The target was an FMN-binding domain protein from Haloferacaceae.

Target sequence: MAPDFAEHNRIEMPSEEIDRLLREEGVGVLSLADDGVAYGIPLSFGYDADRGRLYFVFLRPGESSKKTEFAERTARASFAVWNAPSRDEWESVVVDGELRRVDDGDWDRVHDVLEDNAWYPTLFSETEPMQDILGWELRIDSRSGLQRRA

Starting minibinder: MREMTPEEREVFAELVRRIEKTFGAGSPRFRRMFRLLQISVKKVLATPGASVFDLKEEFFGLS

Backbone model:
Amino acid sequence: MAPDFAEHNRIEMPSEEIDRLLREEGVGVLSLADDGVAYGIPLSFGYDADRGRLYFVFLRPGESSKKTEFAERTARASFAVWNAPSRDEWESVVVDGELRRVDDGDWDRVHDVLEDNAWYPTLFSETEPMQDILGWELRIDSRSGLQRRA
Amino acid sequence: MREMTPEEREVFAELVRRIEKTFGAGSPRFRRMFRLLQISVKKVLATPGASVFDLKEEFFGLS
Repeated sequence: MAPDFAEHNRIEMPSEEIDRLLREEGVGVLSLADDGVAYGIPLSFGYDADRGRLYFVFLRPGESSKKTEFAERTARASFAVWNAPSRDEWESVVVDGELRRVDDGDWDRVHDVLEDNAWYPTLFSETEPMQDILGWELRIDSRSGLQRRA
Repeated sequence: MREMTPEEREVFAELVRRIEKTFGAGSPRFRRMFRLLQISVKKVLATPGASVFDLKEEFFGLS
């Protein structure tokens, strides 16, 4: 008897499960692109469910940095979040959208959303003294998730 | 949530002074960074085993 591939325990995540993971997890990977060159960076993030946005803070050590240069050249970005405590139980979400600088008037909201984040807003900061703080938002226009249940 | 130790309060005060020196008191960047520090301290104090000393490295690359 041939194996029945339809019996694996992987399912597409419903929308409310995607929202849950984005609220519960505080770190993920932001994928940037410049002229066909990819650059992925782990970041702490805030999730603004009401506006469908993720917020990030870059602590820049000098006049320019690789992540800032890539972000400024990236029109659309991807962000991946996951929770995988075992090989038989895991979930992952990918969201995509337009990457933009945060408007000066939005910083109070950015701070409030980052305060709700499960992790530290400065996690994965660079090792040099910072000279600037830059806010970025990902305006989500597409999202998908996959989960495996034990 | 626990309170800061006296040693942690000294580190917090040092971090505030460094943020002020870097960005200038009253500037938008000072306010943004100071709020971020406050958020980070709150999370440290809510996390068993975490220390405000860790924030020196995270904010300024100092060990």

Every structure and binding outcome here came from prediction, not measurement.

## Mutant 1: F53A

Binder F53, in helix 3, had no consistent contact with the target. Alanine was predicted to be tolerated, and the starting design was kept. A53 made no contact either, suggesting that the interface had little use for a ring here.

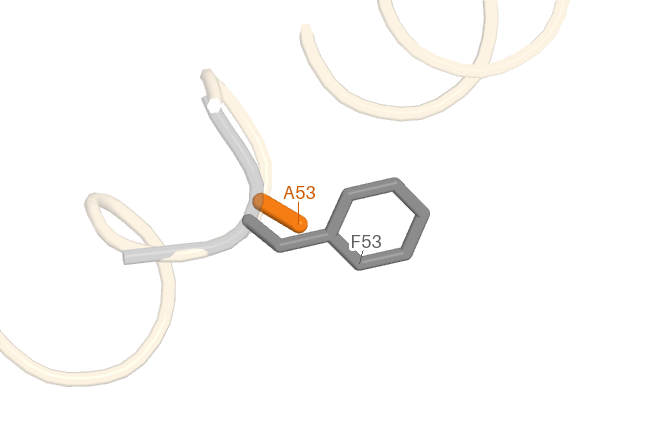
F53A, with the old side chain gray and the new one orange; target residues, blue in other close-ups, are too distant to appear. In every panel, a dashed line is a polar contact in that particular model; the text goes by what most predictions agree on, which may be fewer bonds.

## Mutant 2: R32Y/F53L/E58Q

Binder R32, in helix 2, formed a salt bridge with target D104 and lay against W107, H111 and I133. In binder helix 3, F53 was free, while E58 hydrogen-bonded to target T122 and, through its backbone, S125. The mutant was predicted to bind far worse. No reliable complex emerged, possibly because polar contacts on both helices were disturbed together.

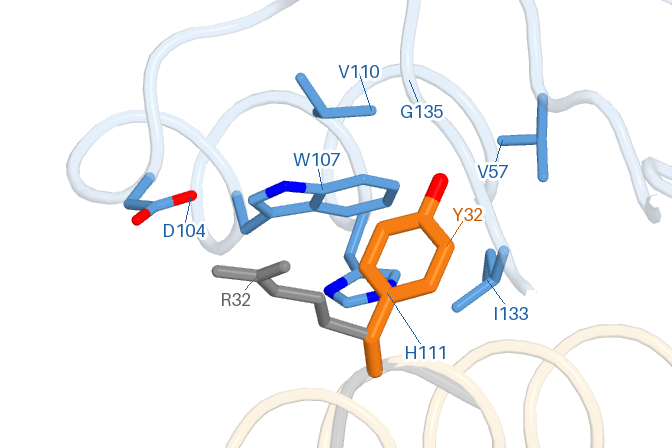
R32Y laid onto the earlier pose, near target D104, W107, H111 and I133.

## Mutant 3: R32Q

This mutation removed the binder charge that paired with target D104. The score was essentially unchanged, so the starting design stayed. Q32 hydrogen-bonded to target D104, still touched W107 and kept the backbone bond to H111. A neutral hydrogen-bond donor could apparently stand in for arginine.

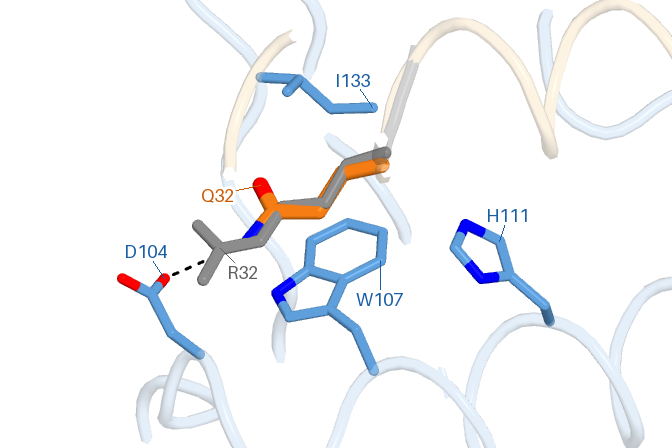
R32Q among target D104, W107, H111 and I133.

## Mutant 4: F23K/S40P/E57L

Binder F23, in helix 1, rested on target M130, Q131 and D132. Binder S40 only grazed target Y120, P121 and T122, as binder E57 did target E126. The calculation strongly disfavored the combination and gave no dependable pose. Proline may have distorted helix 2, or lysine may have poorly replaced the ring's flat packing surface.

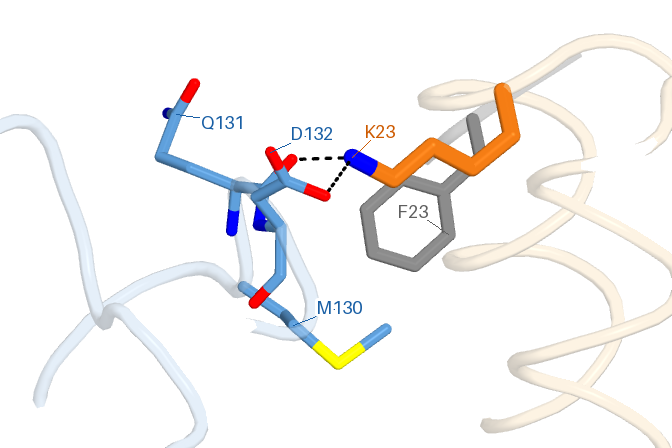
F23K beside target M130, Q131 and D132.

## Mutant 5: R35N/S40Y/K43H

All three sites lay in binder helix 2, with S40 at the margin of contact. R35 touched target H111 and paired with D112 and E115. Binder K43 hydrogen-bonded to the target backbone at E115 and N117 and lay along W119, Y120 and P121. By the score, this mutant was far inferior, and its placement was uncertain. Lost positive charges and crowding by tyrosine were both plausible causes.

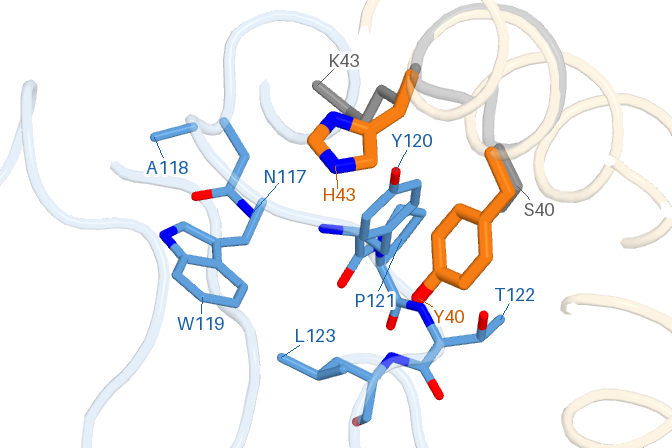
K43H and S40Y laid onto the earlier pose, beside target N117 through L123.

## Mutant 6: K43V

Here binder K43, which reached the target backbone at E115 and N117, was changed alone. Valine was predicted to be severely damaging, leaving no convincing complex. Short, branched and without an amino group, it probably could neither reach nor bond to the backbone carbonyls.

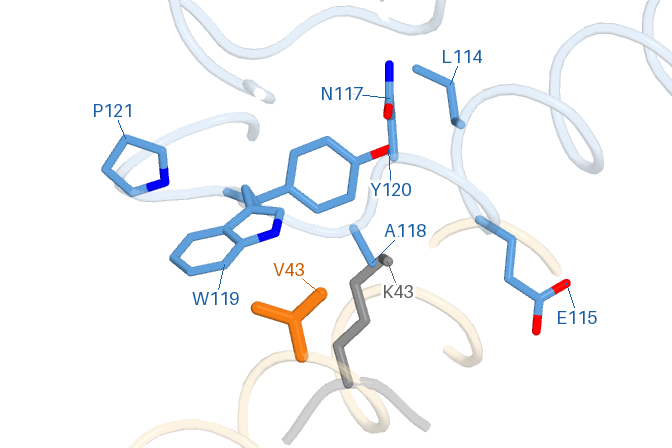
K43V near target E115, N117, W119, Y120 and P121.

## Mutant 7: I19M/M33A/K56R

Binder M33, in helix 2, sat against target L59, M130 and I133, while binder I19 and K56 had no lasting target contacts. The mutant was predicted to bind better and became the best design so far. A33 only brushed target I133, and binder M19 and R56 stayed off the interface. The contacts did not explain the gain, and no single mutation could be credited.

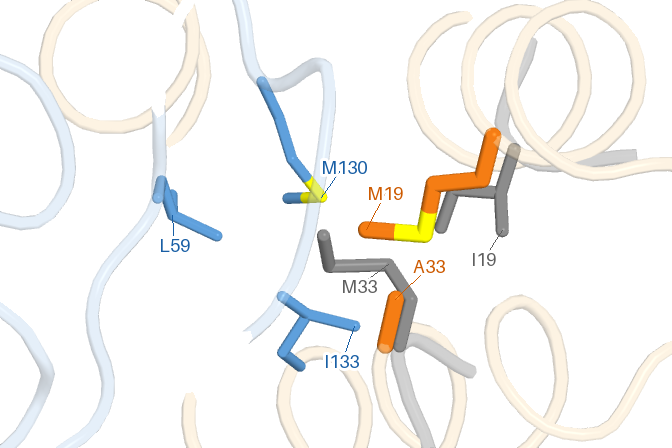
M33A and I19M, with target L59, M130 and I133.

## Mutant 8: R32Y

In the new background, binder R32 still paired with target D104 beside W107, H111 and I133. Tyrosine was heavily disfavored by the calculation, and the binder could not be placed reliably. A rigid ring probably fitted badly where flexible arginine and glutamine had reached target D104. This mutation might also have sufficed to explain mutant 2.

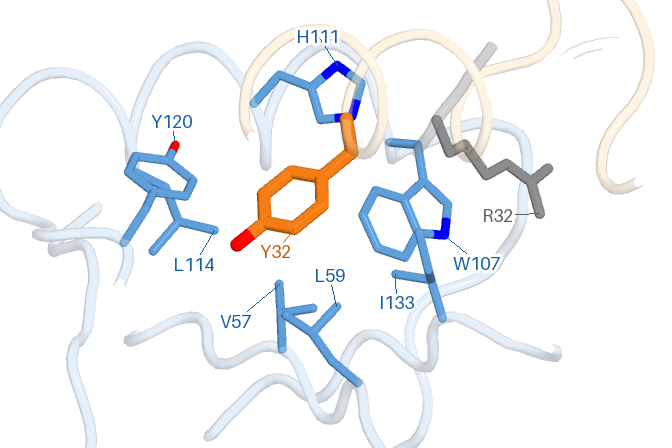
R32Y with target W107, H111, L114 and I133.

## Mutant 9: F60W

Binder F60, in helix 3, had touched target M130 at the start but lacked a stable contact in the best design so far. With tryptophan, the design was predicted to bind worse. W60 found no steady partner and the pose shifted, so the local contacts offered no clear reason.

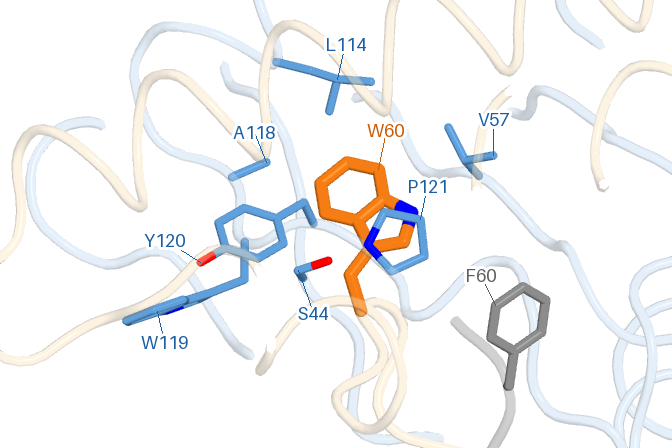
F60W with the old binder laid onto the new pose, near target L114, W119 and Y120.

## Mutant 10: L62Y

L62, in the binder's terminal loop, had no regular target partner. The tyrosine mutant was inferior by the score. Y62 lay against target I41 and P42 and made a backbone hydrogen bond to K67, but the binder had moved. The new contacts may have come at the expense of the earlier fit.

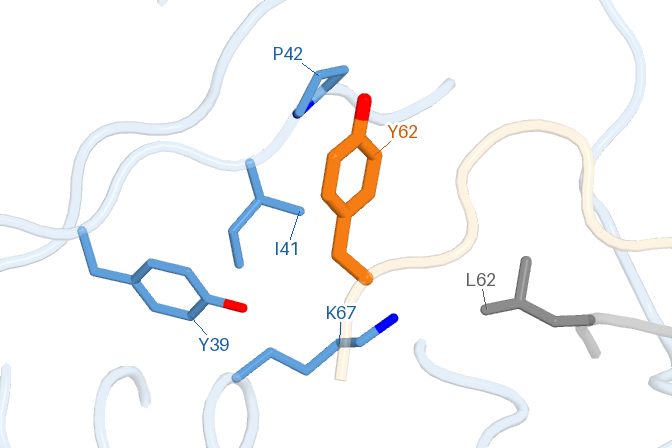
L62Y with the old binder laid onto the new pose, near target Y39, I41, P42 and K67.

## Mutant 11: F23H/R32L/S40T

Binder F23 contacted target M130 and D132, binder R32 bridged to target D104, and binder S40 now rested on target P121. Predicted binding was far worse, with no trustworthy pose. Leucine's inability to hydrogen-bond to target D104 may have contributed, although its effect was not isolated.

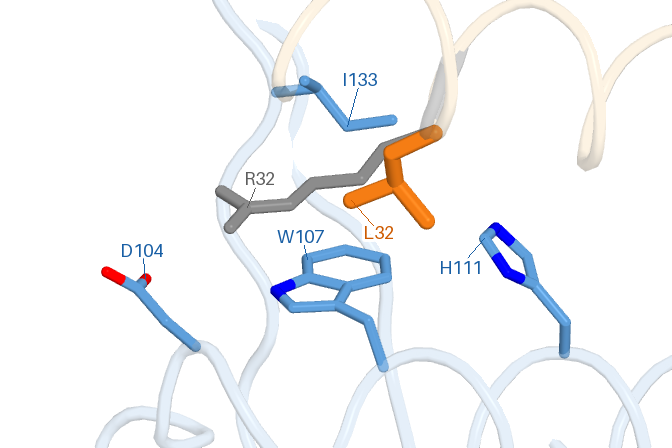
R32L laid onto the earlier pose, among target D104, W107, H111 and I133.

## Mutant 12: F23H/L36V/I39E

These hydrophobic binder residues all met the target: F23 at M130 and D132, L36 at I133, and I39 at H111 and E115. Together the mutations were predicted to be highly damaging. No credible complex was found. Reduced nonpolar packing and a new acid beside target E115 were both likely costs.

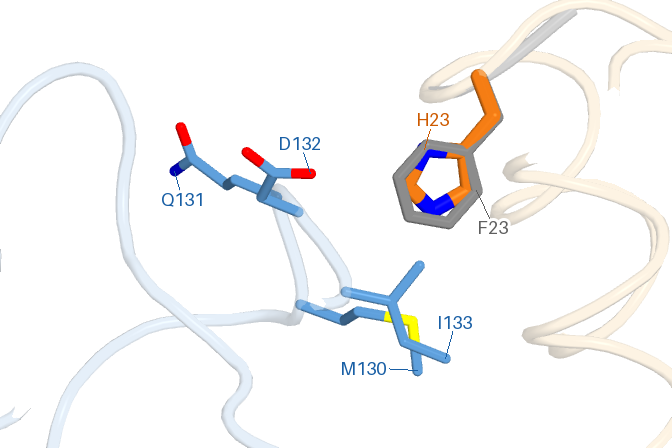
F23H laid onto the earlier pose, beside target M130 through I133.

## Mutant 13: R32A/R35D/F60E

Binder R32 paired with target D104, and binder R35 with target D112 and E115, while binder F60 was unengaged. The calculation disfavored this set by a wide margin and settled on no pose. Removing arginines and adding acids probably turned attraction to the acidic target helix into repulsion.

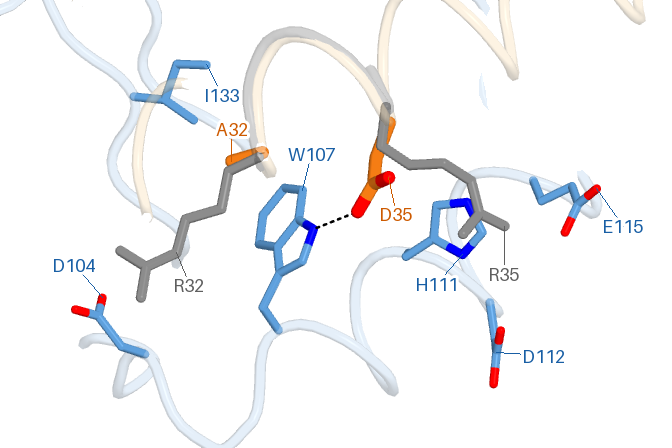
R32A and R35D with target D104, H111, D112 and E115.

## Mutant 14: K43L/E58M/F60V

Binder K43 now bonded to the target backbone at L114, E115 and A118. Binder E58 touched target T122 and bonded to the backbone of L123, and binder F60 remained free. The mutant proved far inferior by the score, without a reliable pose. Leucine and methionine could not reproduce those hydrogen bonds, a likely cause in keeping with K43V.

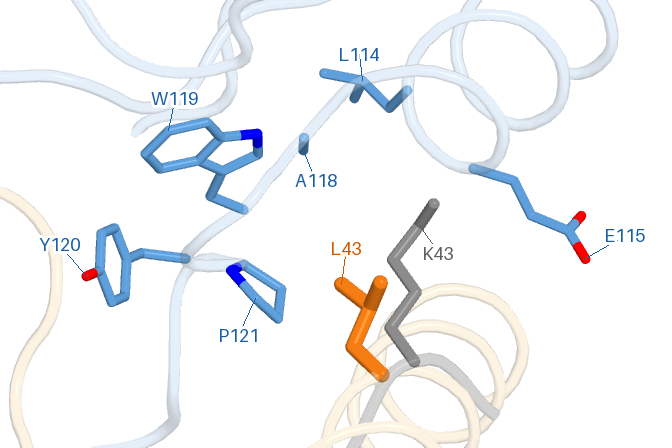
K43L near target L114, E115, A118 and Y120.

## Mutant 15: K42R/F60Q/L62E

Binder K42, in helix 2, formed a salt bridge with target E115, whereas binder F60 and L62 had no steady partners. This design was predicted to bind much worse. R42 kept the bridge, Q60 skimmed target E128, binder E62 stayed free, and the pose changed. These contacts did not account for so large a loss.

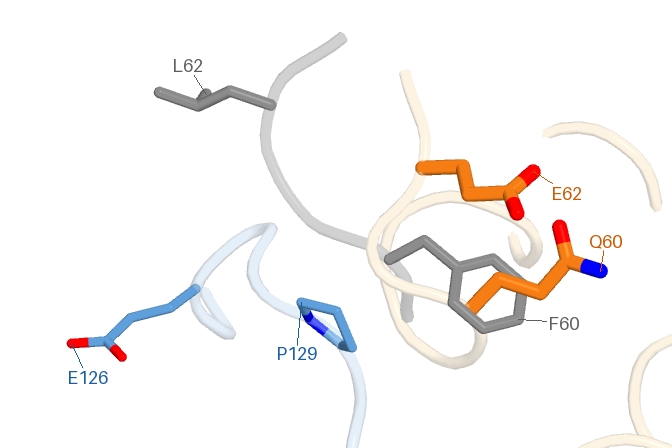
F60Q and L62E with target E126 and P129.

## Mutant 16: E57K

Binder E57, in helix 3, had no persistent target contact. The charge reversal was favored by the calculation and joined I19M/M33A/K56R in the best design so far. K57 lay against target T127. Because target E126 and E128 flank that residue, a positive side chain probably suited this loop better than an acid.

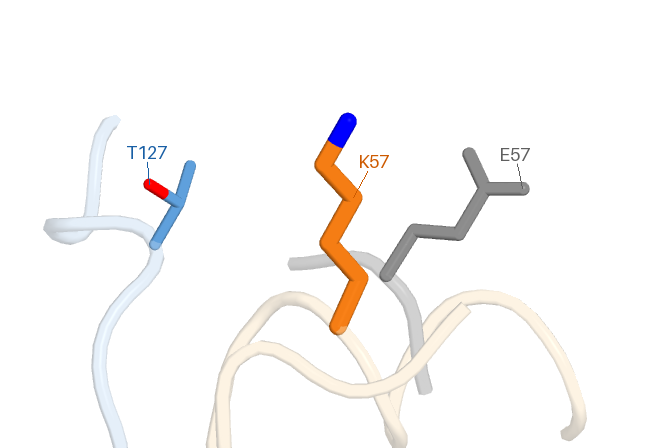
E57K beside target T127.

## Mutant 17: R32E

Binder R32 still held its salt bridge with target D104. Glutamate was predicted to be damaging, though less drastically than tyrosine had been. E32 kept the packing and hydrogen-bonded to target W107, but put its negative charge near D104. Since similarly shaped glutamine had been tolerated, repulsion was the likely cost.

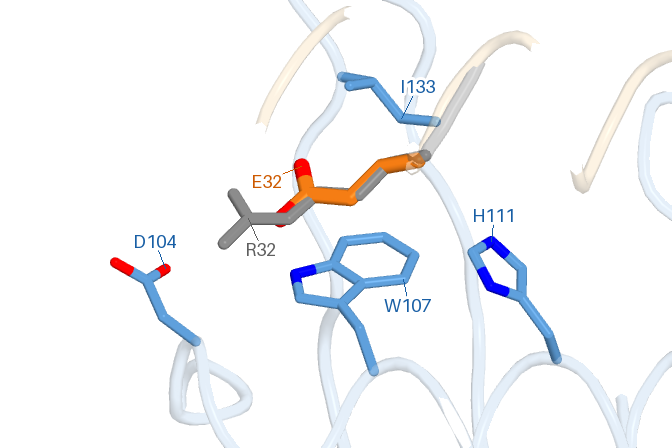
R32E among target D104, W107, H111 and I133.

## Mutant 18: E58F

Binder E58 lay against target T122 and hydrogen-bonded to it, with a backbone bond to S125. Phenylalanine was greatly inferior by the score. F58 lost both bonds and only grazed target L59, T122, L123 and S125. This loop seemed to need a polar partner more than hydrophobic bulk.

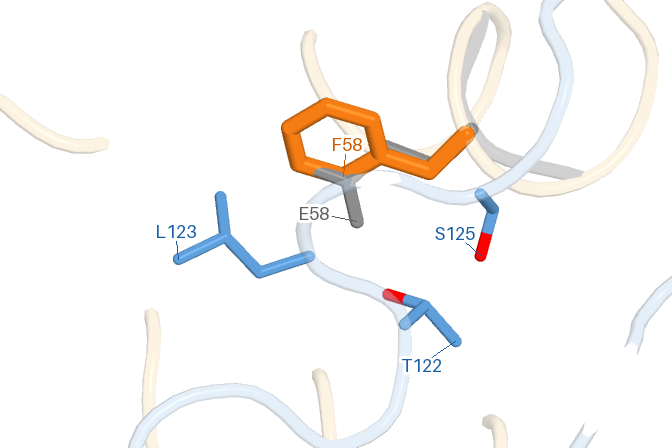
E58F beside target T122, L123 and S125.

## Mutant 19: R35K/K42P/K57R

Binder R35 and K42 both paired with target E115, and binder K57 touched target T127. The calculation sharply disfavored the mutant. K35 still met target H111, but both salt bridges disappeared, and binder R57 merely brushed target S125. The lost pairing, perhaps with proline straining helix 2, was a plausible cause.

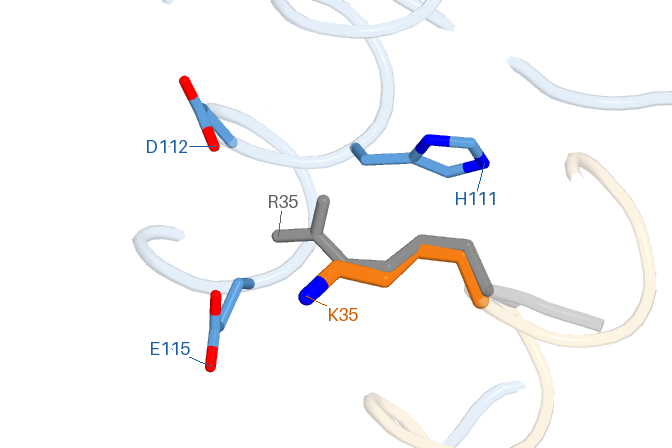
R35K near target H111, D112 and E115.

## The final design

The overall best carried I19M/M33A/K56R/E57K. It was predicted to bind far better than the start, with a confidently modelled interface.

Final sequence: MREMTPEEREVFAELVRRMEKTFGAGSPRFRRAFRLLQISVKKVLATPGASVFDLRKEFFGLS

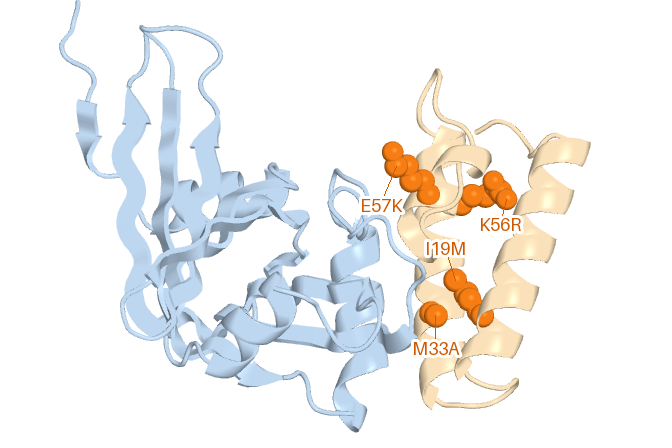
The final complex, with the target pale blue, the binder pale orange and the side chains changed by I19M/M33A/K56R/E57K as orange spheres.

## What the predictions favored

The predictions favored a positively charged binder helix 2 facing the target's acidic helix. Binder position 32 suited a flexible hydrogen-bond donor for target D104, either arginine or glutamine. Position 43 suited lysine, long enough to reach the target backbone around E115 and N117. Binder R35 and K42 paired with target E115, although they were changed only in combinations.

Nonpolar binder residues supplied the packing: L36 and I39 around target P121, V44 at target Y120, and F23, F59 and F60 around target M130. Support for these came mostly from modelled contacts and combined mutations. Along the target loop from T122 to E128, the calculation preferred a hydrogen-bonding glutamate at binder position 58 and lysine over glutamate at 57.

The clearest binder changes to avoid were tyrosine or an acid at 32, a short hydrophobic residue at 43 and phenylalanine at 58. Larger aromatics at 60 and 62 were also disfavored. Prolines in helix 2 and acids facing target E115 appeared only in strongly disfavored combinations, which made them likely but unproven liabilities.